# Side-chain recognition at the surface of a Fido domain

The target is a Fido domain-containing protein from the DPANN group, possibly shown as a single domain: MLEKNEVIKMKKNGIIILDKEEIIETNKIFNSGKLINESLDFLEAKIKAKKLRKDIKESIAAIACIYWNEIIINHPFIDGNKRTSVEVMLNFLHSNNFRIKCEMNSLIYMSLKIANKDIPQEKLIAWVLEKLEARK

The starting binder is a 78-residue minibinder: MTKEEKKEALKELLKLADEWLERQGIDDEEFNKKMAKEYDKVLKKYGVKIKVEDPKKVHYAIFNLAFDLAEELDLGKQ

Modelled complex:
């Protein structure tokens, strides 16, 4: 019992990917971290199989929206799925030296729209892409 | 809290959350201490008894409470 997997980051063509354990640890901040289904395994597989777009920002935005949308829609945790999705998406962006330039209220509001299935995924990607910036 | 107090508390919490978001999620001891002081002021102003012992976790607490208030105020209904 000696090594922490945080030293070994999963990558997809130079993009840092958050693993299942990191997502579970994020939910533990807000709730129990207990899973009620297997959707995180399918999420990880979906990201690994994702065909990247030619522009790196477009690929980052698309993957960020997979984390954000899929965690809310597929509800892998007992509770705290919306909060977890936002923090996972932000952690993904920041780990890859991107940030989203918006107000926190916009992230909360968009999370509510995702939960109500009021926003198509391509529209969510466009919204994120418009606000995406390189970090310092 | 009354409905009006929830609206005002949410505005103050979102202002703090926006400061964190503008820092691009970069952890900084001095910033975390500042956020802890500002969060405590908001809690005292509205009579909320919440304990956050680790300044590094204060932004999670701010976000969590803001999310709670936003859901209660039904900000997504239009």
């Amino acid at each position: 019992m000696l090594e922490k997997n945080e030293v070994i980051k999963m990558k997809k063509n130079g993009i840092i990917i958050l693993d299942k354990e990191e997502i579970i640890e994020t939910n533990k901040i807000f709730n129990s971290g207990k899973l009620i289904n297997e959707s995180l395994d399918f999420l990880e597989a979906k990201i690994k199989a994702k065909k990247l777009r030619k522009d790196i920002k477009e690929s980052i935005a698309a993957i960020a929206c997979i984390y954000w949308n899929e965690i809310i829609i597929n509800h892998p945790f007992i509770d705290g799925n919306k909060r977890t999705s936002v923090e996972v998406m932000l952690n993904f962006l920041h780990s890859n030296n991107f940030r989203i330039k918006c107000e926190m209220n916009s992230l909360i509001y968009m999370s509510l729209k995702i939960a109500n299935k009021d926003i198509p995924q391509e529209k969510l990607i466009a919204w994120v892409l418009e606000k995406l910036e390189a970090r310092k | 809290m009354t409905k009006e107090e929830k609206k005002e508390a949410l505005k103050e919490l979102l202002k703090l959350a926006d400061e964190w978001l503008e820092r691009q999620g970069i952890d900084d001891e001095e910033f975390n201490k500042k956020m802890a002081k500002e969060y405590d002021k908001v809690l005292k102003k509205y009579g909320v008894k919440i304990k956050v012992e680790d300044p590094k976790k204060v932004h999670y607490a701010i976000f969590n409470l803001a999310f709670d208030l936003a859901e209660e105020l039904d900000l997504g209904k239009q």

The site is mostly helical. Binder helix 1 and the following loop lie along target L90, H94, R99 and C102 to N105. Binder helix 3 crosses target I29, F30, E87 and I108, and reaches the basic pair K82 and R83.

All structures and effects described here come from computation, not experiment. Each candidate is compared with its parent, the best design up to that point.

## L14A + F67W

Binder L14 rests against target M104 and N105, and F67 against target K82, R83 and I108. Predicted affinity after these replacements turns out lower.

W67 adds contacts with target M104 and S111, but A14 scarcely reaches its neighbours and binder E71 loses its salt bridge to K82. The bulkier ring may disturb that pairing.

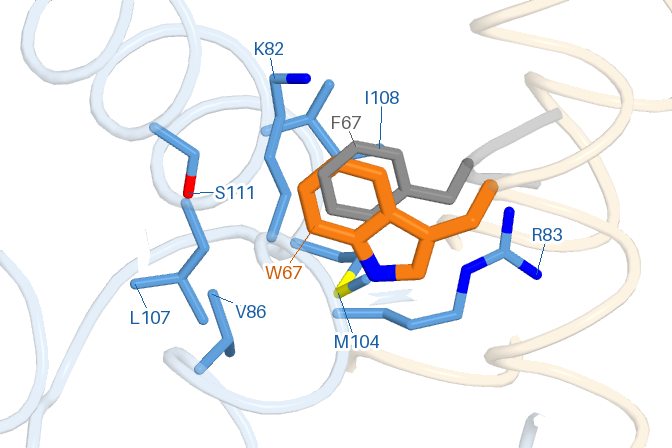
F67W beside target K82, R83, M104 and I108, with the old side chain gray, the new one orange and target residues blue. The close-ups each come from a single predicted structure, whose polar contacts are dashed; the text goes by what most predictions agree on, which may be fewer bonds.

## A17G + E22M + F67Y

Binder A17 touches target M104, E22 pairs with target R99, and F67 lies against K82, R83 and I108. The combination seems to diminish predicted affinity sharply.

G17 nearly loses M104, M22 keeps only a backbone hydrogen bond to R99, and Y67 leaves K82. Glycine may also destabilize the helix.

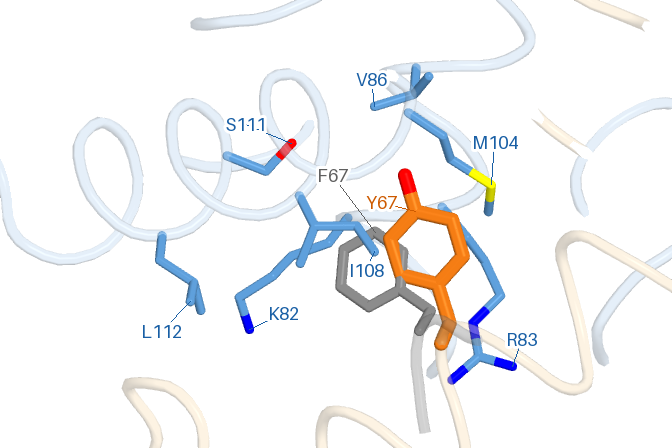
F67Y near target K82, R83 and I108.

## L14N + K57M + F63L

Binder L14 contacts target M104 and N105, K57 has no lasting partner, and F63 spans target F30, R83, V86, E87 and M104. The model predicts a stronger interface, and this candidate becomes the parent.

N14 keeps N105, M57 grazes target I29, and L63 retains F30, R83 and M104. Binder H59 now hydrogen-bonds to E87, while L21 gains target L107 and F67 gains V86. The smaller leucine may let its neighbours settle, though no replacement is tested alone.

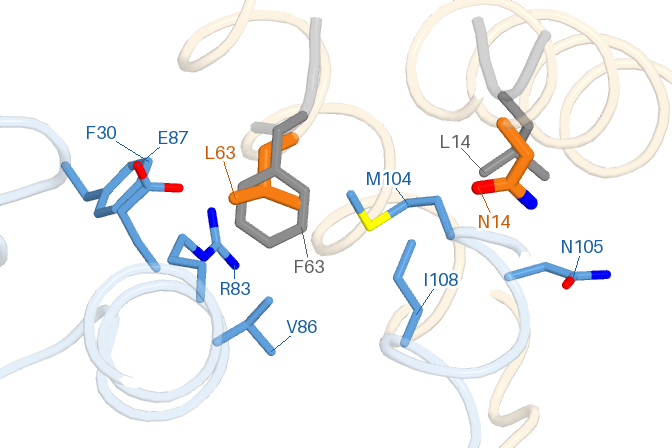
F63L and L14N near target F30, R83, M104 and N105.

## Q24V + L63F + D74S

Binder Q24 hydrogen-bonds to target H94, R135 and K136, L63 touches target F30, R83 and M104, and D74 has no regular contact. Computed affinity turns out much lower, so the parent stays.

V24 merely leans on H94, and S74 brushes target L112. F63 reaches more residues, but the H59–E87 and F67–V86 contacts vanish again, suggesting crowding.

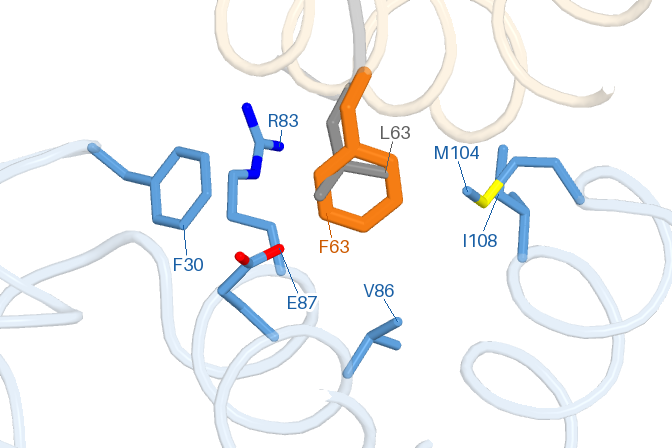
L63F among target F30, R83, V86 and M104.

## A17R + Y60V

Binder A17 sits against target M104, and Y60 covers target I29, F30 and E87. This pair seems to cut modelled affinity heavily.

R17 forms a salt bridge with E87, while V60 and binder H59 both lose that residue. The new charge pair apparently cannot repay the lost aromatic cover and hydrogen bond.

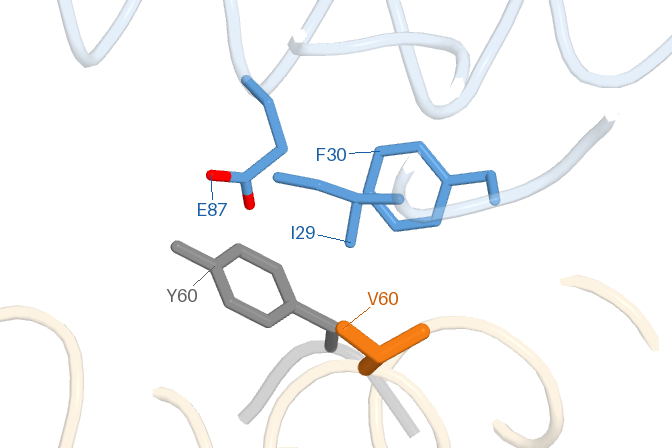
Y60V beside target I29, F30 and E87.

## Y60H + L63K + L75V

Binder Y60 and L63 share target F30, and L75 grazes target Y109 and L112. The model predicts a weaker interface.

H60 and K63 both make polar contacts with target E87, but neither holds F30, and V75 disengages. Trading nonpolar packing for polar bonds is probably unfavorable here.

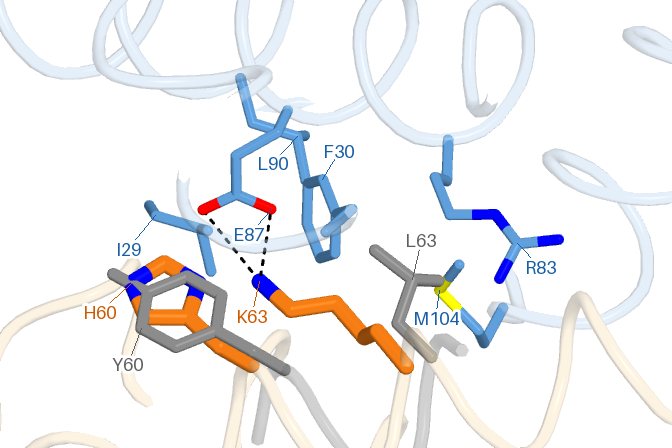
Y60H and L63K near target I29, F30 and E87.

## Y60N + F67W + A70V

Binder Y60 covers target I29, F30 and E87, F67 fits among K82, R83, V86, I108 and S111, and A70 skims I108 and L112. Predicted affinity turns out far lower.

V70 meets I108, but N60 keeps only I29 and W67 loses V86 and S111. As in the earlier tryptophan candidate, binder E71 loses its bridge to K82, again hinting that the ring is too large.

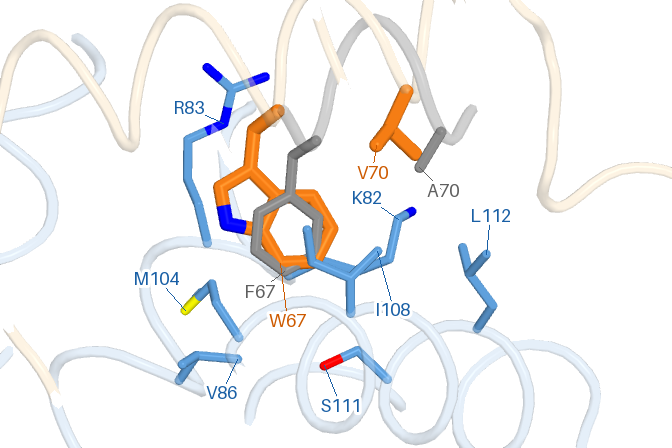
F67W and A70V near target K82, V86, I108 and S111.

## L21H + E22V

Binder L21 nestles against target L90, M104 and L107, and E22 pairs with target R99 and K101. The replacements seem to diminish computed affinity greatly.

H21 hydrogen-bonds to the target backbone at I100 and C102 but gives up both leucines, and V22 cannot form salt bridges. Each side chain probably mismatches its surroundings: polar in a greasy patch, nonpolar beside charges.

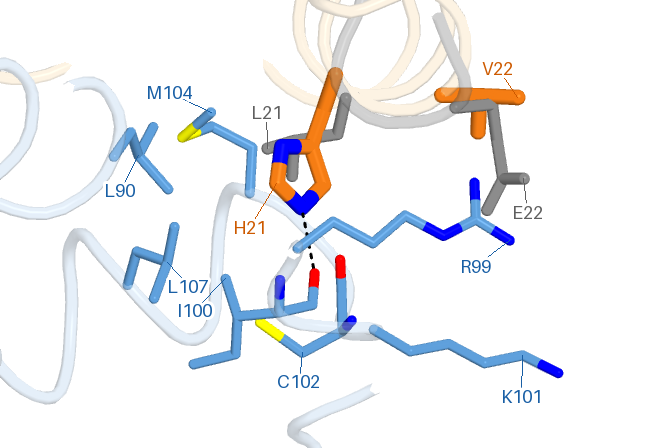
L21H and E22V near target L90, R99, K101 and L107.

## W20F + H59K

Binder W20 leans on target H94, and H59 hydrogen-bonds to target E87. The model predicts an interface of about the same strength, and the parent is retained.

F20 loses steady contact, while K59 makes a salt bridge with E87. The effects may cancel, or both may be small.

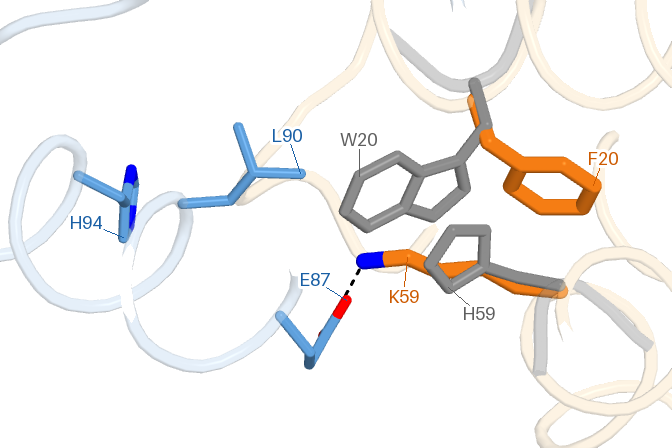
H59K and W20F near target E87, L90 and H94.

## A70K + E71K + Q78Y

Binder A70 skims target I108 and L112, E71 bridges target K82 and R83, and the Q78 backbone bonds to target Y109. Modelled affinity turns out much lower.

K70 lies along I108 and L112, but K71 and Y78 find no partner. Reversing the charge beside two basic residues is a likely cause.

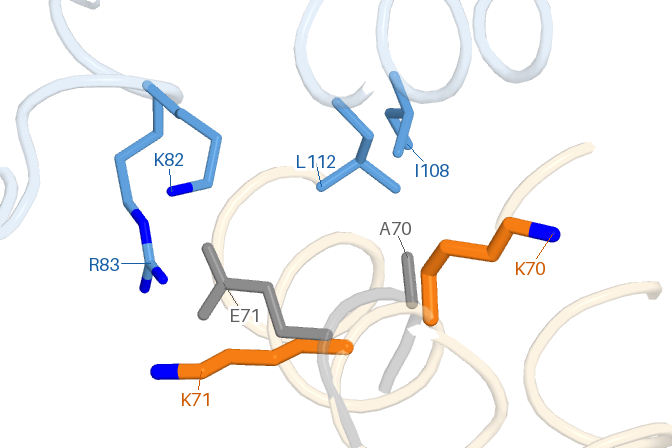
A70K and E71K near target K82, R83, I108 and L112.

## F67R + D68S

Binder F67 occupies the pocket between target K82, R83, V86, I108 and S111, and D68 pairs with R83. The change seems to reduce predicted affinity severely.

No reliable bound arrangement emerges, so new contacts cannot be assigned. Adding a positive charge and removing a negative one plausibly repels this basic patch.

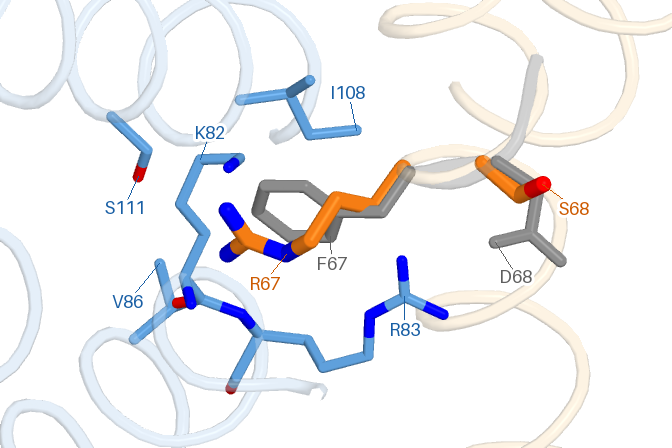
F67R and D68S laid onto the parent's pose, near target K82, R83 and I108.

## L21Y + L63I + E71L

Binder L21 touches target L90, M104 and L107, L63 touches F30, R83 and M104, and E71 pairs with K82 and R83. The model predicts a far weaker interface.

Y21 loses L107, I63 loses R83, and L71 only brushes target L112. The two missing salt bridges may matter most, although poorer fit could contribute.

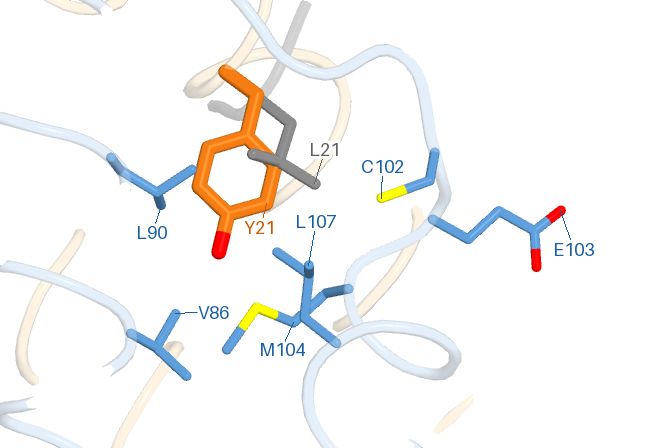
L21Y near target L90, M104 and L107.

## Y60F + N64H + A70M

Binder Y60 covers target I29, F30 and E87, N64 touches F30 and hydrogen-bonds to R83, and A70 skims I108 and L112. Computed affinity turns out far lower.

F60 and H64 keep their predecessors' partners, and M70 packs against target I108, Y109 and L112. Binder L63 and Q24 shed some contacts, but these do not readily explain so large a drop.

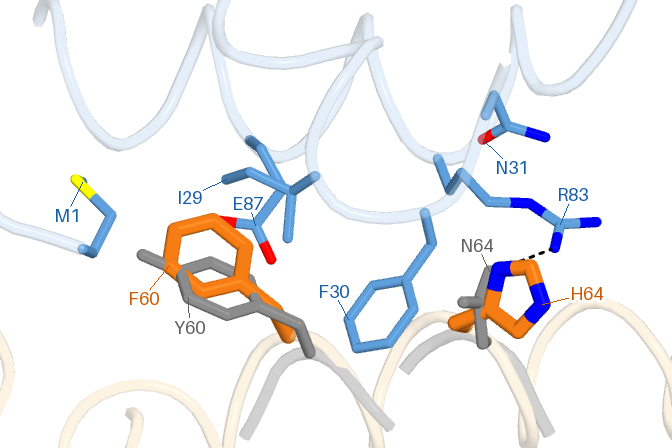
Y60F and N64H near target I29, F30, R83 and E87.

## F67H + Q78D

Binder F67 fills its pocket beside target K82 and V86, and the Q78 backbone bonds to target Y109. This pair seems to diminish predicted affinity steeply.

H67 holds only target R83 and I108, and D78 disengages. The smaller, more polar ring probably fills the pocket poorly.

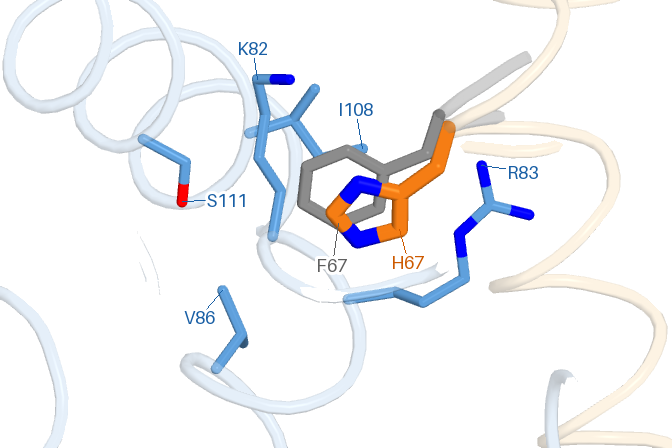
F67H among target K82, R83, V86 and I108.

## Q24A + N64R

Binder Q24 bonds to target H94, R135 and K136, and N64 to target R83. The model predicts a weaker interface.

A24 keeps the bonds made through its backbone, losing only K136. R64 gains a bond to the target F30 backbone but brings positive charge close to R83, perhaps the greater cost.

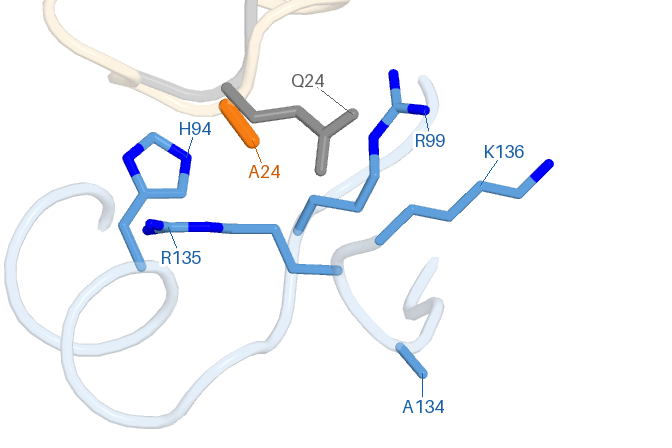
Q24A near target H94, R99, R135 and K136.

## E22D + I26V + A70N

Binder E22 bridges target R99 and K101, I26 rests on target R135, and A70 skims I108 and L112. Modelled affinity turns out much lower.

D22 keeps R99 but not K101, V26 draws back from R135, and N70 touches I108. The two shortened side chains may lack reach, and asparagine seems ill suited to a nonpolar neighbour.

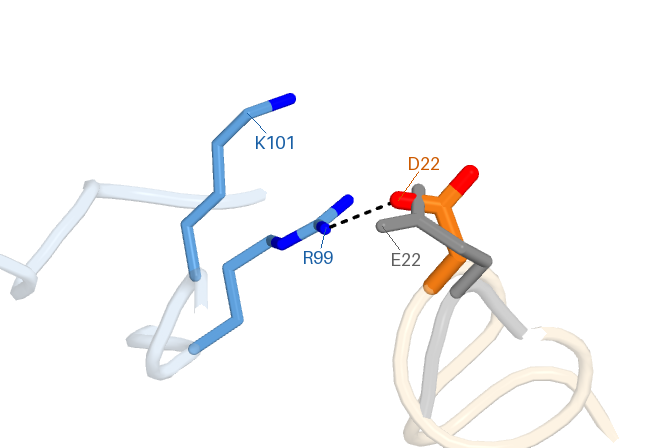
E22D beside target R99 and K101.

## F67V + D68L

Binder F67 sits in its pocket, next to the salt bridge from D68 to target R83. These replacements seem to lower computed affinity drastically.

V67 loses target K82, V86 and S111, and L68 hardly meets R83. Hydrophobicity alone apparently cannot replace the ring's shape and the acid's charge.

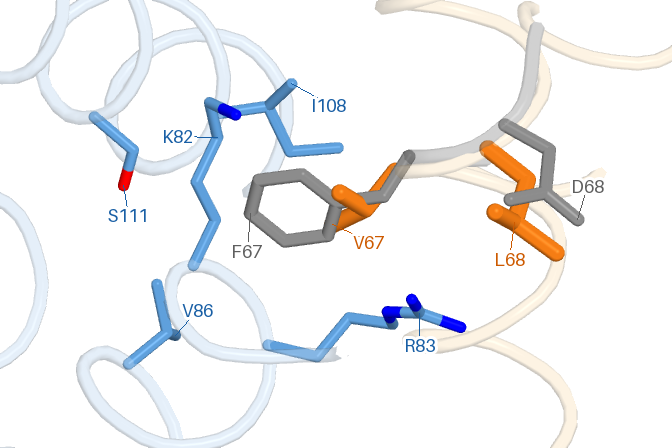
F67V and D68L near target K82, R83, V86 and S111.

## L10Y + Q24Y

Binder L10 has no stable target contact, and Q24 lies toward target H94, R99, R135 and K136. The model predicts a stronger interface, and both replacements are kept.

Y10 hydrogen-bonds to target N105 and packs against it and I108. Y24 shifts to target E87, L90, N91 and H94, bonding to E87 and the N91 backbone. Binder H59 releases E87, while W20 gains L90 and M104. Each tyrosine combines packing with hydrogen bonding, which probably explains the gain, though their shares are unknown.

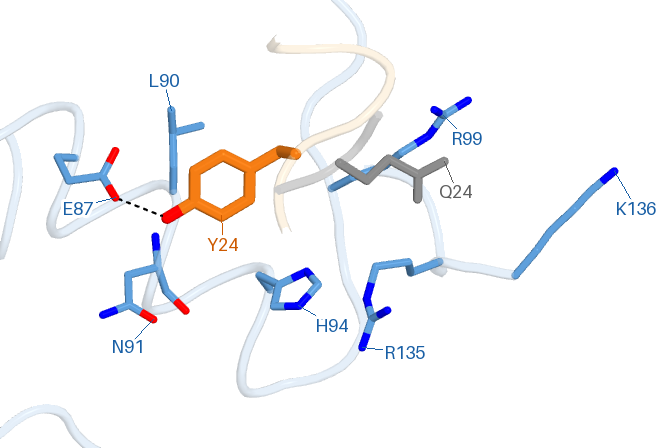
Q24Y near target E87, L90, N91 and H94.

## What the target asks of a binder

The best design carries L10Y + L14N + Q24Y + K57M + F63L and has a confidently predicted interface: MTKEEKKEAYKELNKLADEWLERYGIDDEEFNKKMAKEYDKVLKKYGVKIKVEDPKMVHYAILNLAFDLAEELDLGKQ

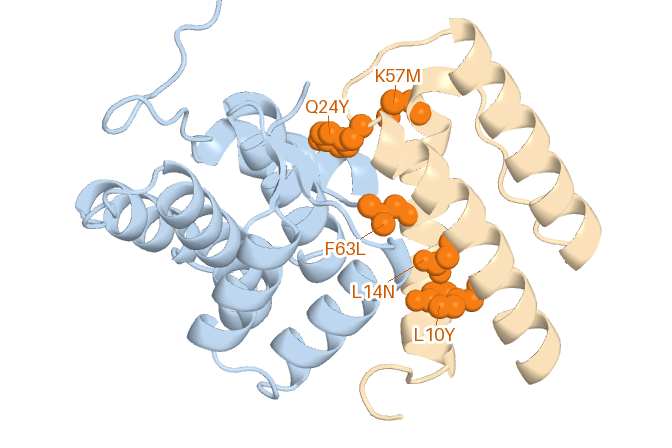
The final complex, with the target pale blue, the binder pale orange and side chains that differ from the start as orange spheres.

Because replacements come in groups, preferences at single positions remain inferences. On binder helix 3, the predictions favor tyrosine at 60 over target I29, F30 and E87, leucine at 63 between F30 and M104, and phenylalanine at 67 in the pocket by V86 and I108. Binder N64, D68 and E71 supply hydrogen bonds and negative charge to the target's K82–R83 pair.

On helix 1 and its loop, they favor alanine at 17 and leucine at 21 against target M104, and glutamate at 22 facing R99. Binder Y10 and N14 engage target N105, and Y24 covers the patch from E87 to H94.

They disfavor positive charge near target K82 and R83, loss of the facing acids, polar side chains at binder 21 and 63, and every alternative tried at 60 and 67. Larger residues at 70 add contacts, yet all occur in much poorer candidates. This surface appears to reward matched shape and charge more than extra contact.